# Side-chain replacements in an antibody against a DUF3892 protein

The starting design is an antibody Fv modelled against a DUF3892 domain-containing protein from Flavobacterium. Its heavy-chain loops cover a target helix and the neighbouring strands, while its light chain reaches the end of that helix and the target's N-terminus. Every structure and every effect on binding here is computed, not measured.

Target: MERYYISQVRKDIHGVVTDVMLHFSNSQTLSIIGIKNTAFVIQLINSGNSVYTMIWGYPTWHSGAEVSVVRSADGRSYLRTNRNQNDRDNLDNLFPLQN

Starting design: VH: QVQLQQSDAELVKPGASVKISCKASGYDFEFFSMHWVKQKPEQGLEWIGYIRPYIGYTKYNEKFKGKATLTADKSSSTAYMQLNSLTSEDSAVYFCKMDFAGYWGQGTTLTVSS VL: DIVMTQSQKFMSTSLGNRVSVTCKASQNIGNYLAWFQQKPGQSPKTLIYSASTRKSGVPDRFTGSGSGTDFTLTINNVQSEDLAEYFCQQYYSSPYTFGGGTKLEIK

In silico complex, binder last:
Amino acid sequence: MERYYISQVRKDIHGVVTDVMLHFSNSQTLSIIGIKNTAFVIQLINSGNSVYTMIWGYPTWHSGAEVSVVRSADGRSYLRTNRNQNDRDNLDNLFPLQN
Amino acid sequence: QVQLQQSDAELVKPGASVKISCKASGYDFEFFSMHWVKQKPEQGLEWIGYIRPYIGYTKYNEKFKGKATLTADKSSSTAYMQLNSLTSEDSAVYFCKMDFAGYWGQGTTLTVSS
Amino acid sequence: DIVMTQSQKFMSTSLGNRVSVTCKASQNIGNYLAWFQQKPGQSPKTLIYSASTRKSGVPDRFTGSGSGTDFTLTINNVQSEDLAEYFCQQYYSSPYTFGGGTKLEIK
Repeated sequence: MERYYISQVRKDIHGVVTDVMLHFSNSQTLSIIGIKNTAFVIQLINSGNSVYTMIWGYPTWHSGAEVSVVRSADGRSYLRTNRNQNDRDNLDNLFPLQN
Repeated sequence: QVQLQQSDAELVKPGASVKISCKASGYDFEFFSMHWVKQKPEQGLEWIGYIRPYIGYTKYNEKFKGKATLTADKSSSTAYMQLNSLTSEDSAVYFCKMDFAGYWGQGTTLTVSS
Repeated sequence: DIVMTQSQKFMSTSLGNRVSVTCKASQNIGNYLAWFQQKPGQSPKTLIYSASTRKSGVPDRFTGSGSGTDFTLTINNVQSEDLAEYFCQQYYSSPYTFGGGTKLEIK
């Protein structure tokens, strides 16, 4: 299954995710896409792509929770992980972007 | 605003080749796949294949291997589909489509006639 | 290849009614299904992806439901502009096959 993965996040002063480290998997290999803003990821999901978090669990990376787009009451879209997953899998709990 | 602008209709003779273009705007072209779809009059839709420009990866419906060749030019945000050894069975409208659920181009009509 | 079957080739209805267009996959495809609308003389337009997620700008009278093998596009309060052909497509496994289409007529 072809998927995108988020390994790291950057947040603004209000704690809202603004940027991610994005990867692509074709089931054989994992490629780095790079740092992308939230709007880019929203567009990926809205174009039919699957996006998951990915987390470090020594000694390797593991697939985390599915990321979805949610519309807030004020009409803005934001990213959320499905609840019912390990808290560590949540988008908000990923390691911070290193630049 | 996402837009996909396809090249004009083509009238060609059997045995020729044609290259249909799909120019994309309003999104970061190289990081989304571009799909190609065939529609014959009064028939359904057939998925031809896609290209992922960032990594240069293509995937084809086996039915269209050897018939279609998909390429992309990242600098011009343009995807191409070349159709070879044309026959009347290739007469159809061809669409480009952004990813699995994105926007569609307006279609390019290909007529293969003696 | 995964076969997508739309058993109803033609449907006829009146303004304001509810119609349901069905699509059946020959194997489990999870929720990797999209619905498209094609009006006469136009290119297709994406209505629904992930089986039930409405694309931005699509009226809320269009809803998608189902998972696995059985999928439904429901049009509530049918309007005259809904005269079109409706296609499903699976994007679970290549080749990403389409259903045969359902033509909706408005009396």

Binder residues carry H: or L: for the heavy or light chain and are numbered sequentially along each. Target residues have no prefix.

In CDR-H1, H:Asp28 forms a salt bridge with Lys36, while H:Phe31 and H:Phe32 lie against Phe40. CDR-H2 meets Glu2, Tyr4, Phe24 and Ile33. CDR-H3 hydrogen-bonds to Ser47 and Asn49, and L:Tyr49 to Asn46.

## Round 1

Is this binder improved by H:Phe31→Leu in CDR-H1? It appears not; predicted binding worsens.

The phenylalanine lies against Ile33, Lys36 and Phe40, with a backbone hydrogen bond to Tyr4. Leucine still reaches Lys36 and Phe40 but loses Ile33 and the hydrogen bond, suggesting that hydrophobicity alone cannot substitute for a broad ring. The starting design remains the running best.

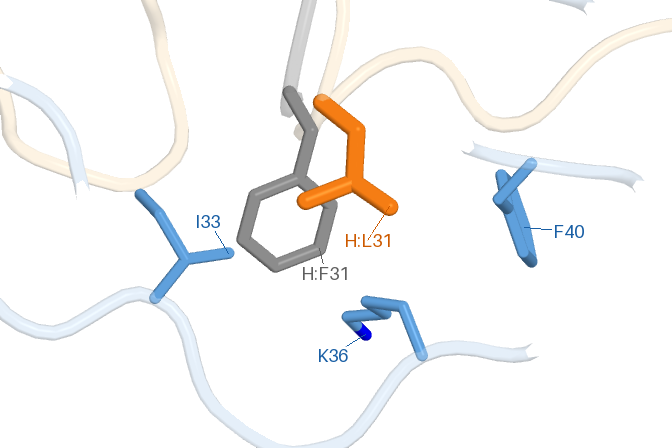
H:Phe31→Leu beside Ile33, Lys36 and Phe40, with the old side chain gray, the new one orange and target residues blue. Here and below, any dashes link polar atoms that lie close in one sampled model; the text counts only contacts that most of the models share.

## Round 2

Does H:Tyr54→Phe in CDR-H2 gain or lose affinity compared with the running best? It gains predicted affinity.

Removing the hydroxyl gives up a hydrogen bond to the Ile32 backbone, but the ring keeps Ile33 and now meets Phe24 too. A wholly nonpolar ring probably suits this hydrophobic patch better. H:Phe54 is carried forward.

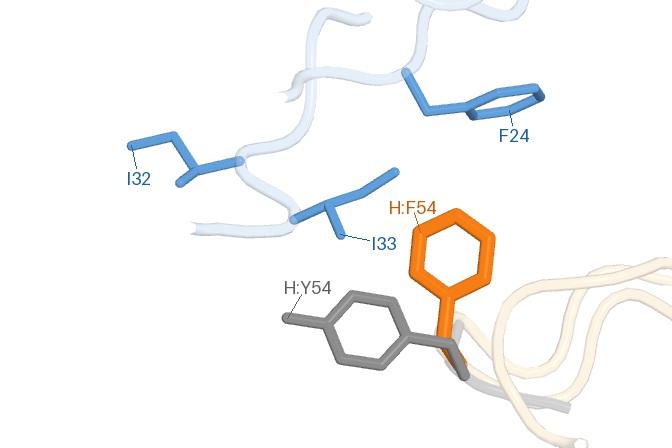
H:Tyr54→Phe beside Phe24, Ile32 and Ile33.

## Round 3

With H:Arg52→Gly and H:Tyr57→Ile in CDR-H2, is the variant a tighter or looser binder than the running best? Far looser, by prediction.

The arginine supplies a salt bridge to Glu2, a hydrogen bond to Tyr4 and packing against Phe24, whereas the tyrosine only grazes Glu2. The variant cannot be placed reliably, so its contacts are unknown. Losing arginine is the likelier cause, though the pair does not isolate it. Neither replacement is kept.

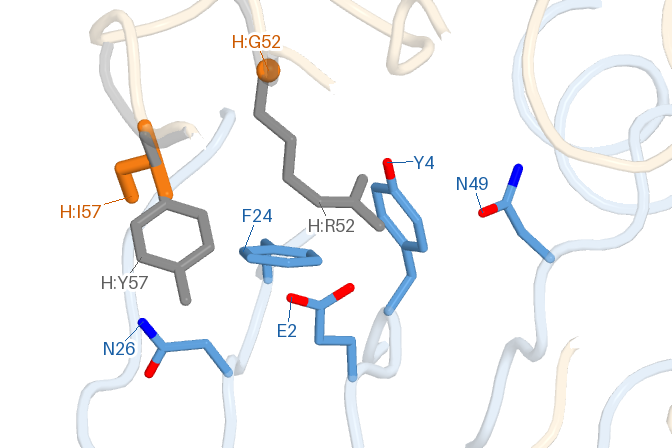
H:Arg52→Gly and H:Tyr57→Ile laid onto the earlier design's pose, near Glu2, Tyr4, Phe24, Asn26 and Asn49.

## Round 4

Do H:Phe31→Tyr and the framework replacement L:Tyr49→Arg hurt binding? No, together they are predicted to help.

H:Tyr31 preserves the phenylalanine's contacts. L:Arg49, like the tyrosine before it, touches and hydrogen-bonds to Asn46. It gives up Gly48 but adds packing against Ile45 and a hydrogen bond to its backbone, while H:Asp99 gains one to Ser47. Arginine plausibly suits the exposed carbonyls at a helix end, although the credit cannot be divided. Both replacements join the running best.

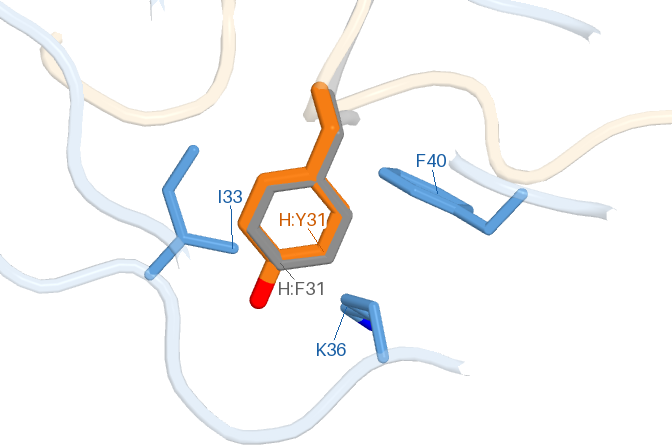
H:Phe31→Tyr beside Ile33, Lys36 and Phe40.

## Round 5

How does H:Gly26→Ser with L:Arg49→Gly stack up against the running best? It falls behind on predicted binding.

H:Gly26 in CDR-H1 only brushes Gln43, and serine finds no lasting contact. Glycine at L:49 abandons the interactions with Ile45 and Asn46, probably the greater loss. Both replacements are dropped.

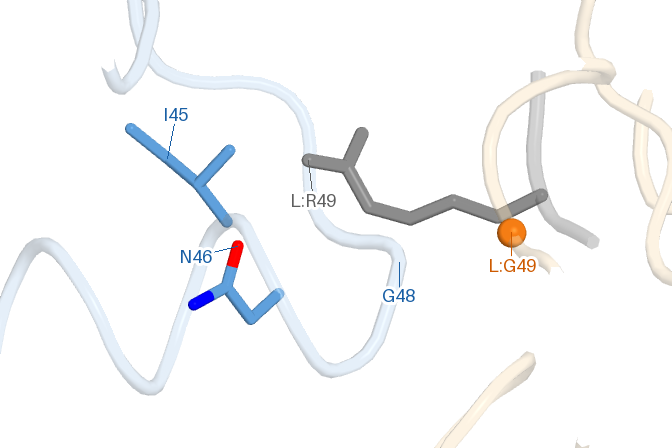
L:Arg49→Gly beside Ile45, Asn46 and Gly48.

## Round 6

Is the binder improved by H:Gly102→Asp in CDR-H3 with L:Arg49→Lys? It appears not; modelled binding worsens sharply.

Lysine retains the charge and touches Asn46, but loses arginine's hydrogen bonds and its reach to Ile45. Aspartate, like glycine, only skims Ser47, and may introduce a charge with no partner. Either could contribute, and CDR-H1 and CDR-H3 also lose some packing against the helix. Neither is kept.

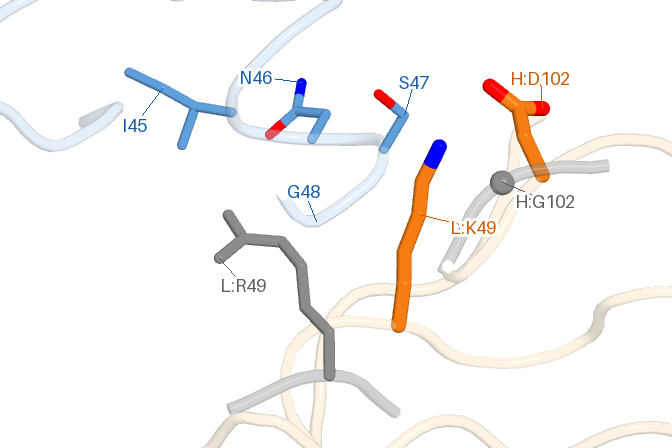
L:Arg49→Lys and H:Gly102→Asp beside Ile45, Asn46, Ser47 and Gly48.

## Round 7

Does L:Tyr32→Gln in CDR-L1 gain or lose affinity? Neither; predicted affinity is about conserved.

Tyrosine rests against Met1, while glutamine has no consistent target partner. This contact with the N-terminal residue therefore seems to contribute little. The running best keeps its tyrosine.

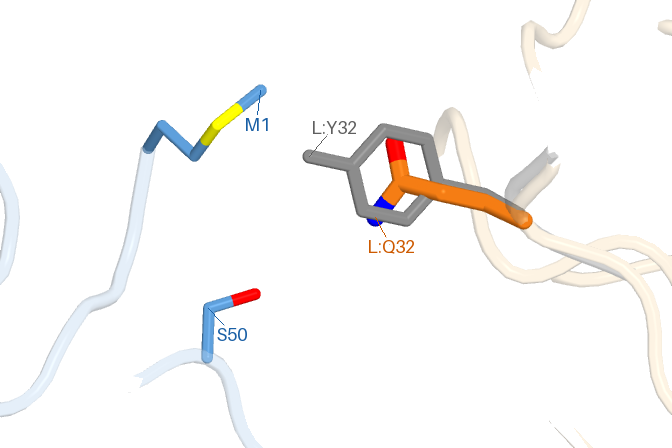
L:Tyr32→Gln near Met1 and Ser50.

## Round 8

Relative to the running best, does H:Asp28→Glu with H:Ile55→Leu give a tighter or looser binder? Tighter, in the prediction.

Glutamate keeps the Lys36 salt bridge and Phe40 packing with a longer side chain. In CDR-H2, leucine gives up isoleucine's contact with Phe24 and just grazes Ser31. Nearby, H:Arg52 gains packing against Tyr4 and a hydrogen bond to Asn49, and H:Tyr57 settles against Glu2. The benefit may thus be indirect, and cannot be assigned to either replacement alone. Both are carried forward.

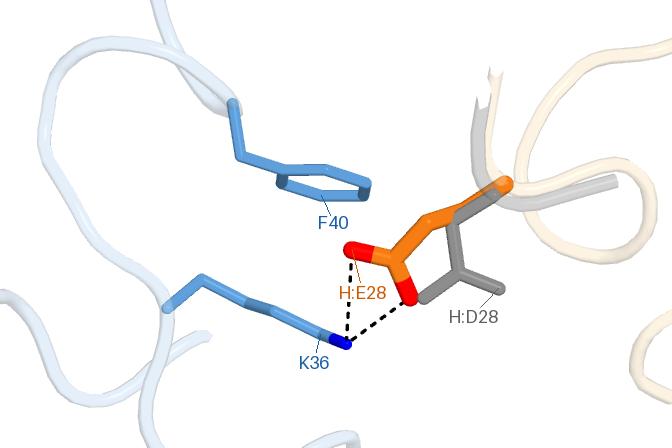
H:Asp28→Glu beside Lys36 and Phe40.

## Round 9

Does H:Phe32→Ile in CDR-H1 hurt binding? Yes, it is predicted to hurt badly.

Both side chains touch Phe40, Gln43 and Leu44, so their partners alone do not explain the drop. Branched isoleucine may fit this helix face less well than a flat ring. Contacts also rearrange elsewhere, with H:Arg52 losing its Tyr4 packing and Asn49 hydrogen bond. H:Phe32 stays.

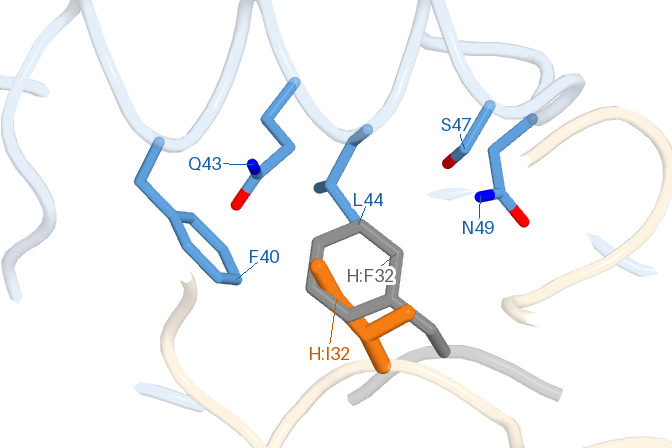
H:Phe32→Ile beside Phe40, Gln43, Leu44, Ser47 and Asn49.

## Round 10

How does H:Gly26→Asn compare with the running best? It is roughly level in computed binding.

Glycine and asparagine both make only glancing contact with Gln43. This edge of the interface seems to have room for a side chain but little to offer it. The replacement is not adopted.

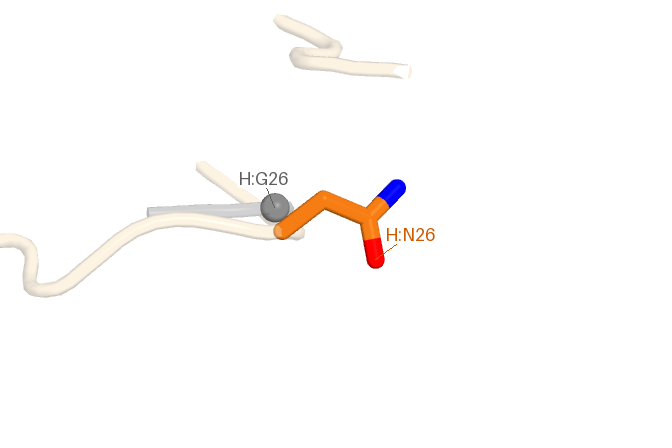
H:Gly26→Asn, with no target residue close enough to be drawn.

## Round 11

Is the binder improved by H:Glu28→Asp and L:Arg49→Tyr, which restore the starting residues? It appears not; predicted binding weakens.

Aspartate maintains the contacts with Lys36 and Phe40. Tyrosine holds Asn46 but loses Ile45, and a new hydrogen bond from L:Lys55 to the Asn46 backbone apparently does not compensate. This fits a role for arginine's reach, though H:Arg52 also loses its bond to Asn49. The running best is unchanged.

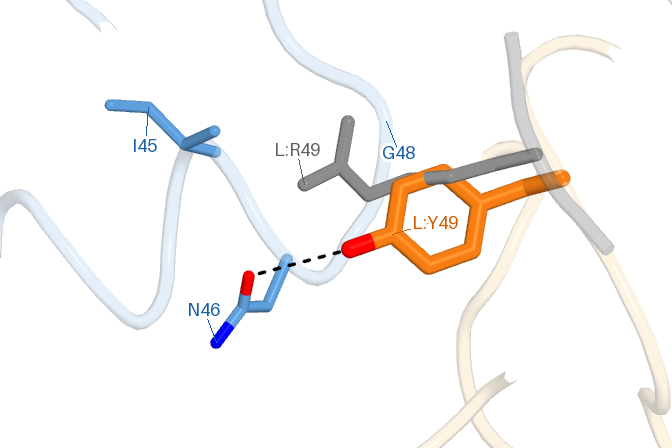
L:Arg49→Tyr beside Ile45, Asn46 and Gly48.

## Round 12

Does the H:Tyr50→Met variant gain or lose affinity? Neither; modelled affinity stays about the same.

This CDR-H2 tyrosine lies against Glu2 and hydrogen-bonds to it, whereas methionine scarcely reaches it. The bond may be dispensable because H:Arg52 still pairs with Glu2, or new packing of H:Leu55 against Phe24 may offset it. H:Tyr50 is retained.

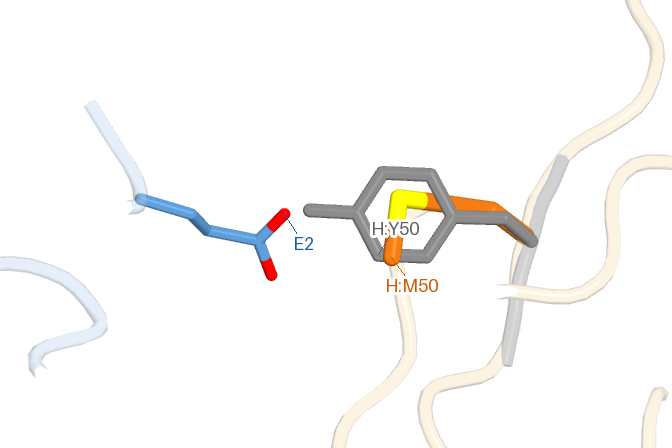
H:Tyr50→Met beside Glu2.

## Round 13

With H:Glu28→Asp and H:Arg52→Phe, is binding tighter or looser than in the running best? It is predicted to be much looser.

Phenylalanine preserves packing against Tyr4 and Phe24 but cannot form arginine's salt bridge to Glu2 or its hydrogen bonds to Tyr4 and Asn49. The binder shifts on the target, and H:Asp28 touches Phe40 without bridging to Lys36. Since aspartate makes that bridge in other designs, the disruption more likely begins at H:52. Both replacements are discarded.

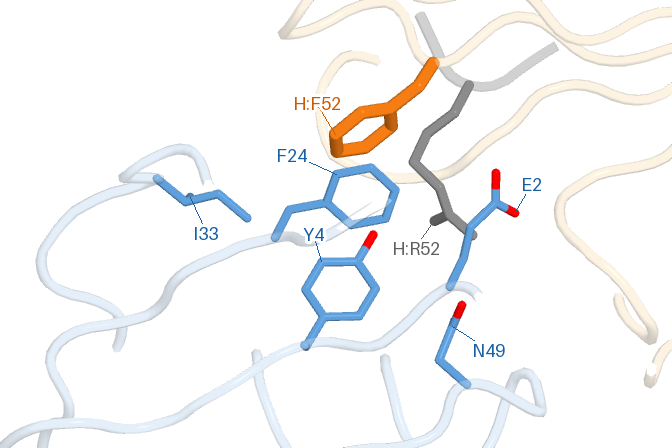
H:Arg52→Phe among Glu2, Tyr4, Phe24, Ile33 and Asn49.

## Round 14

Do H:Tyr31→Ile and H:Tyr50→Val hurt binding? Yes, computed binding declines.

Isoleucine keeps Ile33, Phe40 and the backbone hydrogen bond to Tyr4, but misses Lys36. Valine loses tyrosine's hold on Glu2, although H:Tyr57 and H:Lys59 form new polar contacts there. Rounds 1 and 12 point toward the missing ring at H:31, but valine could carry its own cost. Neither is kept.

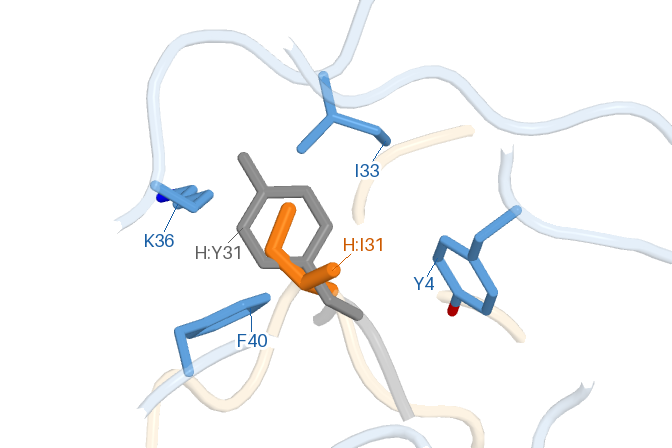
H:Tyr31→Ile beside Tyr4, Ile33, Lys36 and Phe40.

## Round 15

How does H:Tyr27→Lys in CDR-H1 stack up against the running best? It is far behind on predicted binding.

Tyrosine only brushes Gln43 and lysine makes no stable contact, so direct interactions explain little. The ring may instead support the loop's shape. Packing of H:Tyr50 against Glu2 and H:Arg52 against Tyr4 disappears, as does the arginine's bond to Asn49, suggesting a wider disturbance. H:Tyr27 stays.

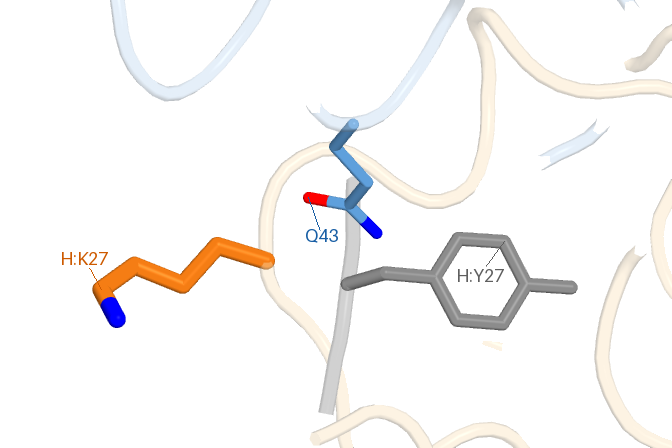
H:Tyr27→Lys near Gln43.

## Round 16

Is the binder improved by H:Phe100→Gly in CDR-H3? It appears not; binding is expected to worsen.

In the running best, the phenylalanine only skims Ser47 and Gly48, and glycine still grazes Ser47. However, neighbouring H:Ala101 loses its packing against Ser47, and H:Arg52 loses some contacts too. Glycine may leave the loop too flexible or poorly supported. The replacement is dropped.

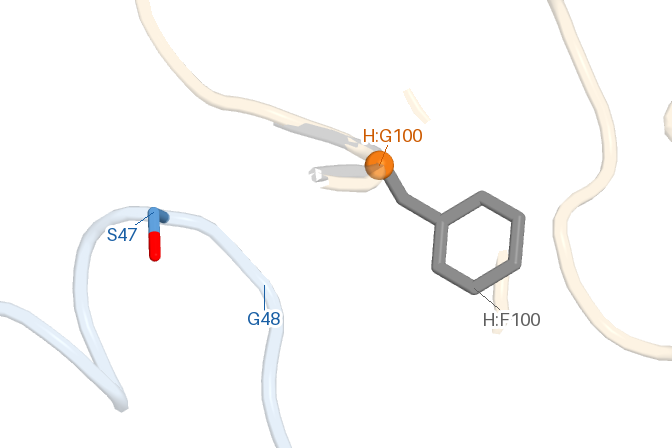
H:Phe100→Gly near Ser47 and Gly48.

## Round 17

Does H:Gly102→Asn gain or lose affinity compared with the running best? It loses predicted affinity.

Asparagine turns a faint contact with Ser47 into packing and a hydrogen bond. CDR-H2 contacts change as well: H:Leu55 and H:Lys59 gain partners, but H:Arg52 loses its Tyr4 packing and Asn49 bond, and H:Tyr57 its Glu2 packing. Together with round 6, this suggests that a side chain here may unsettle the overall fit. Glycine is retained.

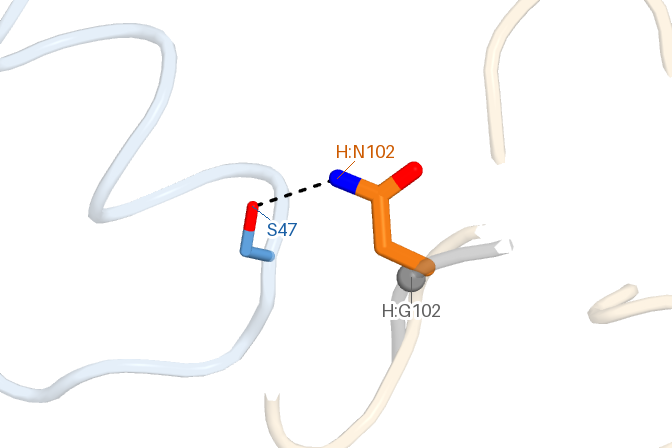
H:Gly102→Asn beside Ser47.

## Round 18

Is the variant with H:Arg52→Asn and L:Arg49→Tyr a tighter or looser binder than the running best? Looser, by prediction.

The short, neutral asparagine loses Glu2, Tyr4 and Asn49 and hardly reaches Phe24. Tyrosine again holds Asn46 without Ile45. Both losses plausibly matter, though the contacts do not explain why the drop is milder than in rounds 3 and 13. Neither replacement is kept.

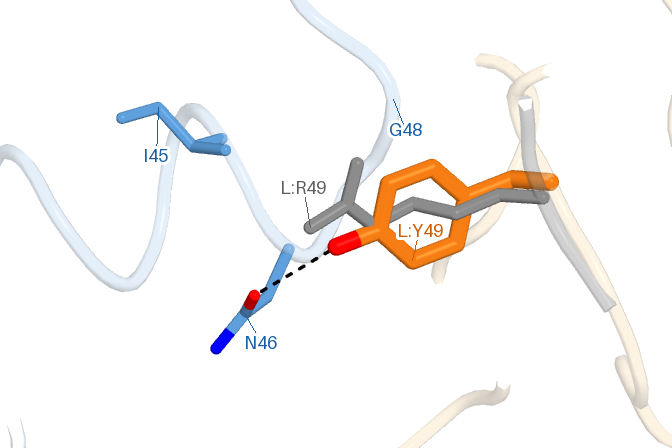
L:Arg49→Tyr beside Ile45, Asn46 and Gly48.

## What this target wants

The best design overall combines H:Asp28→Glu, H:Phe31→Tyr, H:Tyr54→Phe, H:Ile55→Leu and L:Tyr49→Arg, from rounds 2, 4 and 8. It is predicted to bind far better than the start, and its interface is modelled with confidence.

Final design: VH: QVQLQQSDAELVKPGASVKISCKASGYEFEYFSMHWVKQKPEQGLEWIGYIRPFLGYTKYNEKFKGKATLTADKSSSTAYMQLNSLTSEDSAVYFCKMDFAGYWGQGTTLTVSS VL: DIVMTQSQKFMSTSLGNRVSVTCKASQNIGNYLAWFQQKPGQSPKTLIRSASTRKSGVPDRFTGSGSGTDFTLTINNVQSEDLAEYFCQQYYSSPYTFGGGTKLEIK

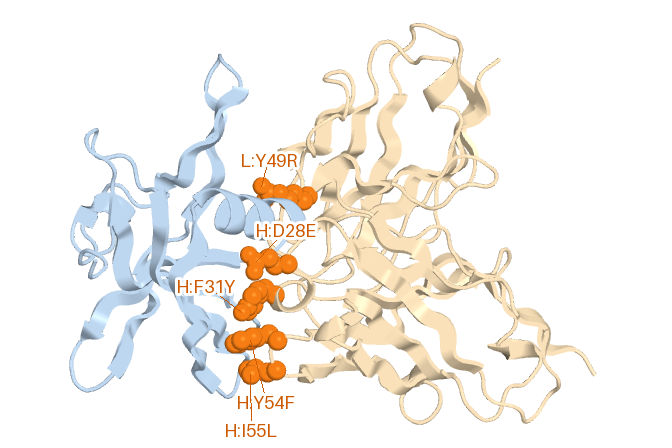
The final complex, with the target pale blue, the binder pale orange and side chains that differ from the start as orange spheres.

The predictions favor aromatic rings across the target's hydrophobic surface: tyrosine or phenylalanine at H:31 spanning Ile33, Lys36 and Phe40, phenylalanine at H:32 on the helix, and phenylalanine at H:54 against Phe24 and Ile33.

Around these rings, they favor long charged side chains. H:Arg52 links Glu2, Tyr4 and Asn49, L:Arg49 engages Ile45 and Asn46, and H:Glu28 pairs with Lys36. These preferences are less certain, because each rests on paired replacements. H:Asp99 and the H:Ala101 backbone complete the interface with hydrogen bonds around Ser47.

The replacements tried singly at H:26, H:50 and L:32 make little predicted difference. The predictions argue against aliphatic substitutes at H:31 or H:32 and against removing either arginine. They also favor keeping H:Tyr27, H:Phe100 and H:Gly102, which hardly touch the target but may position the residues that do.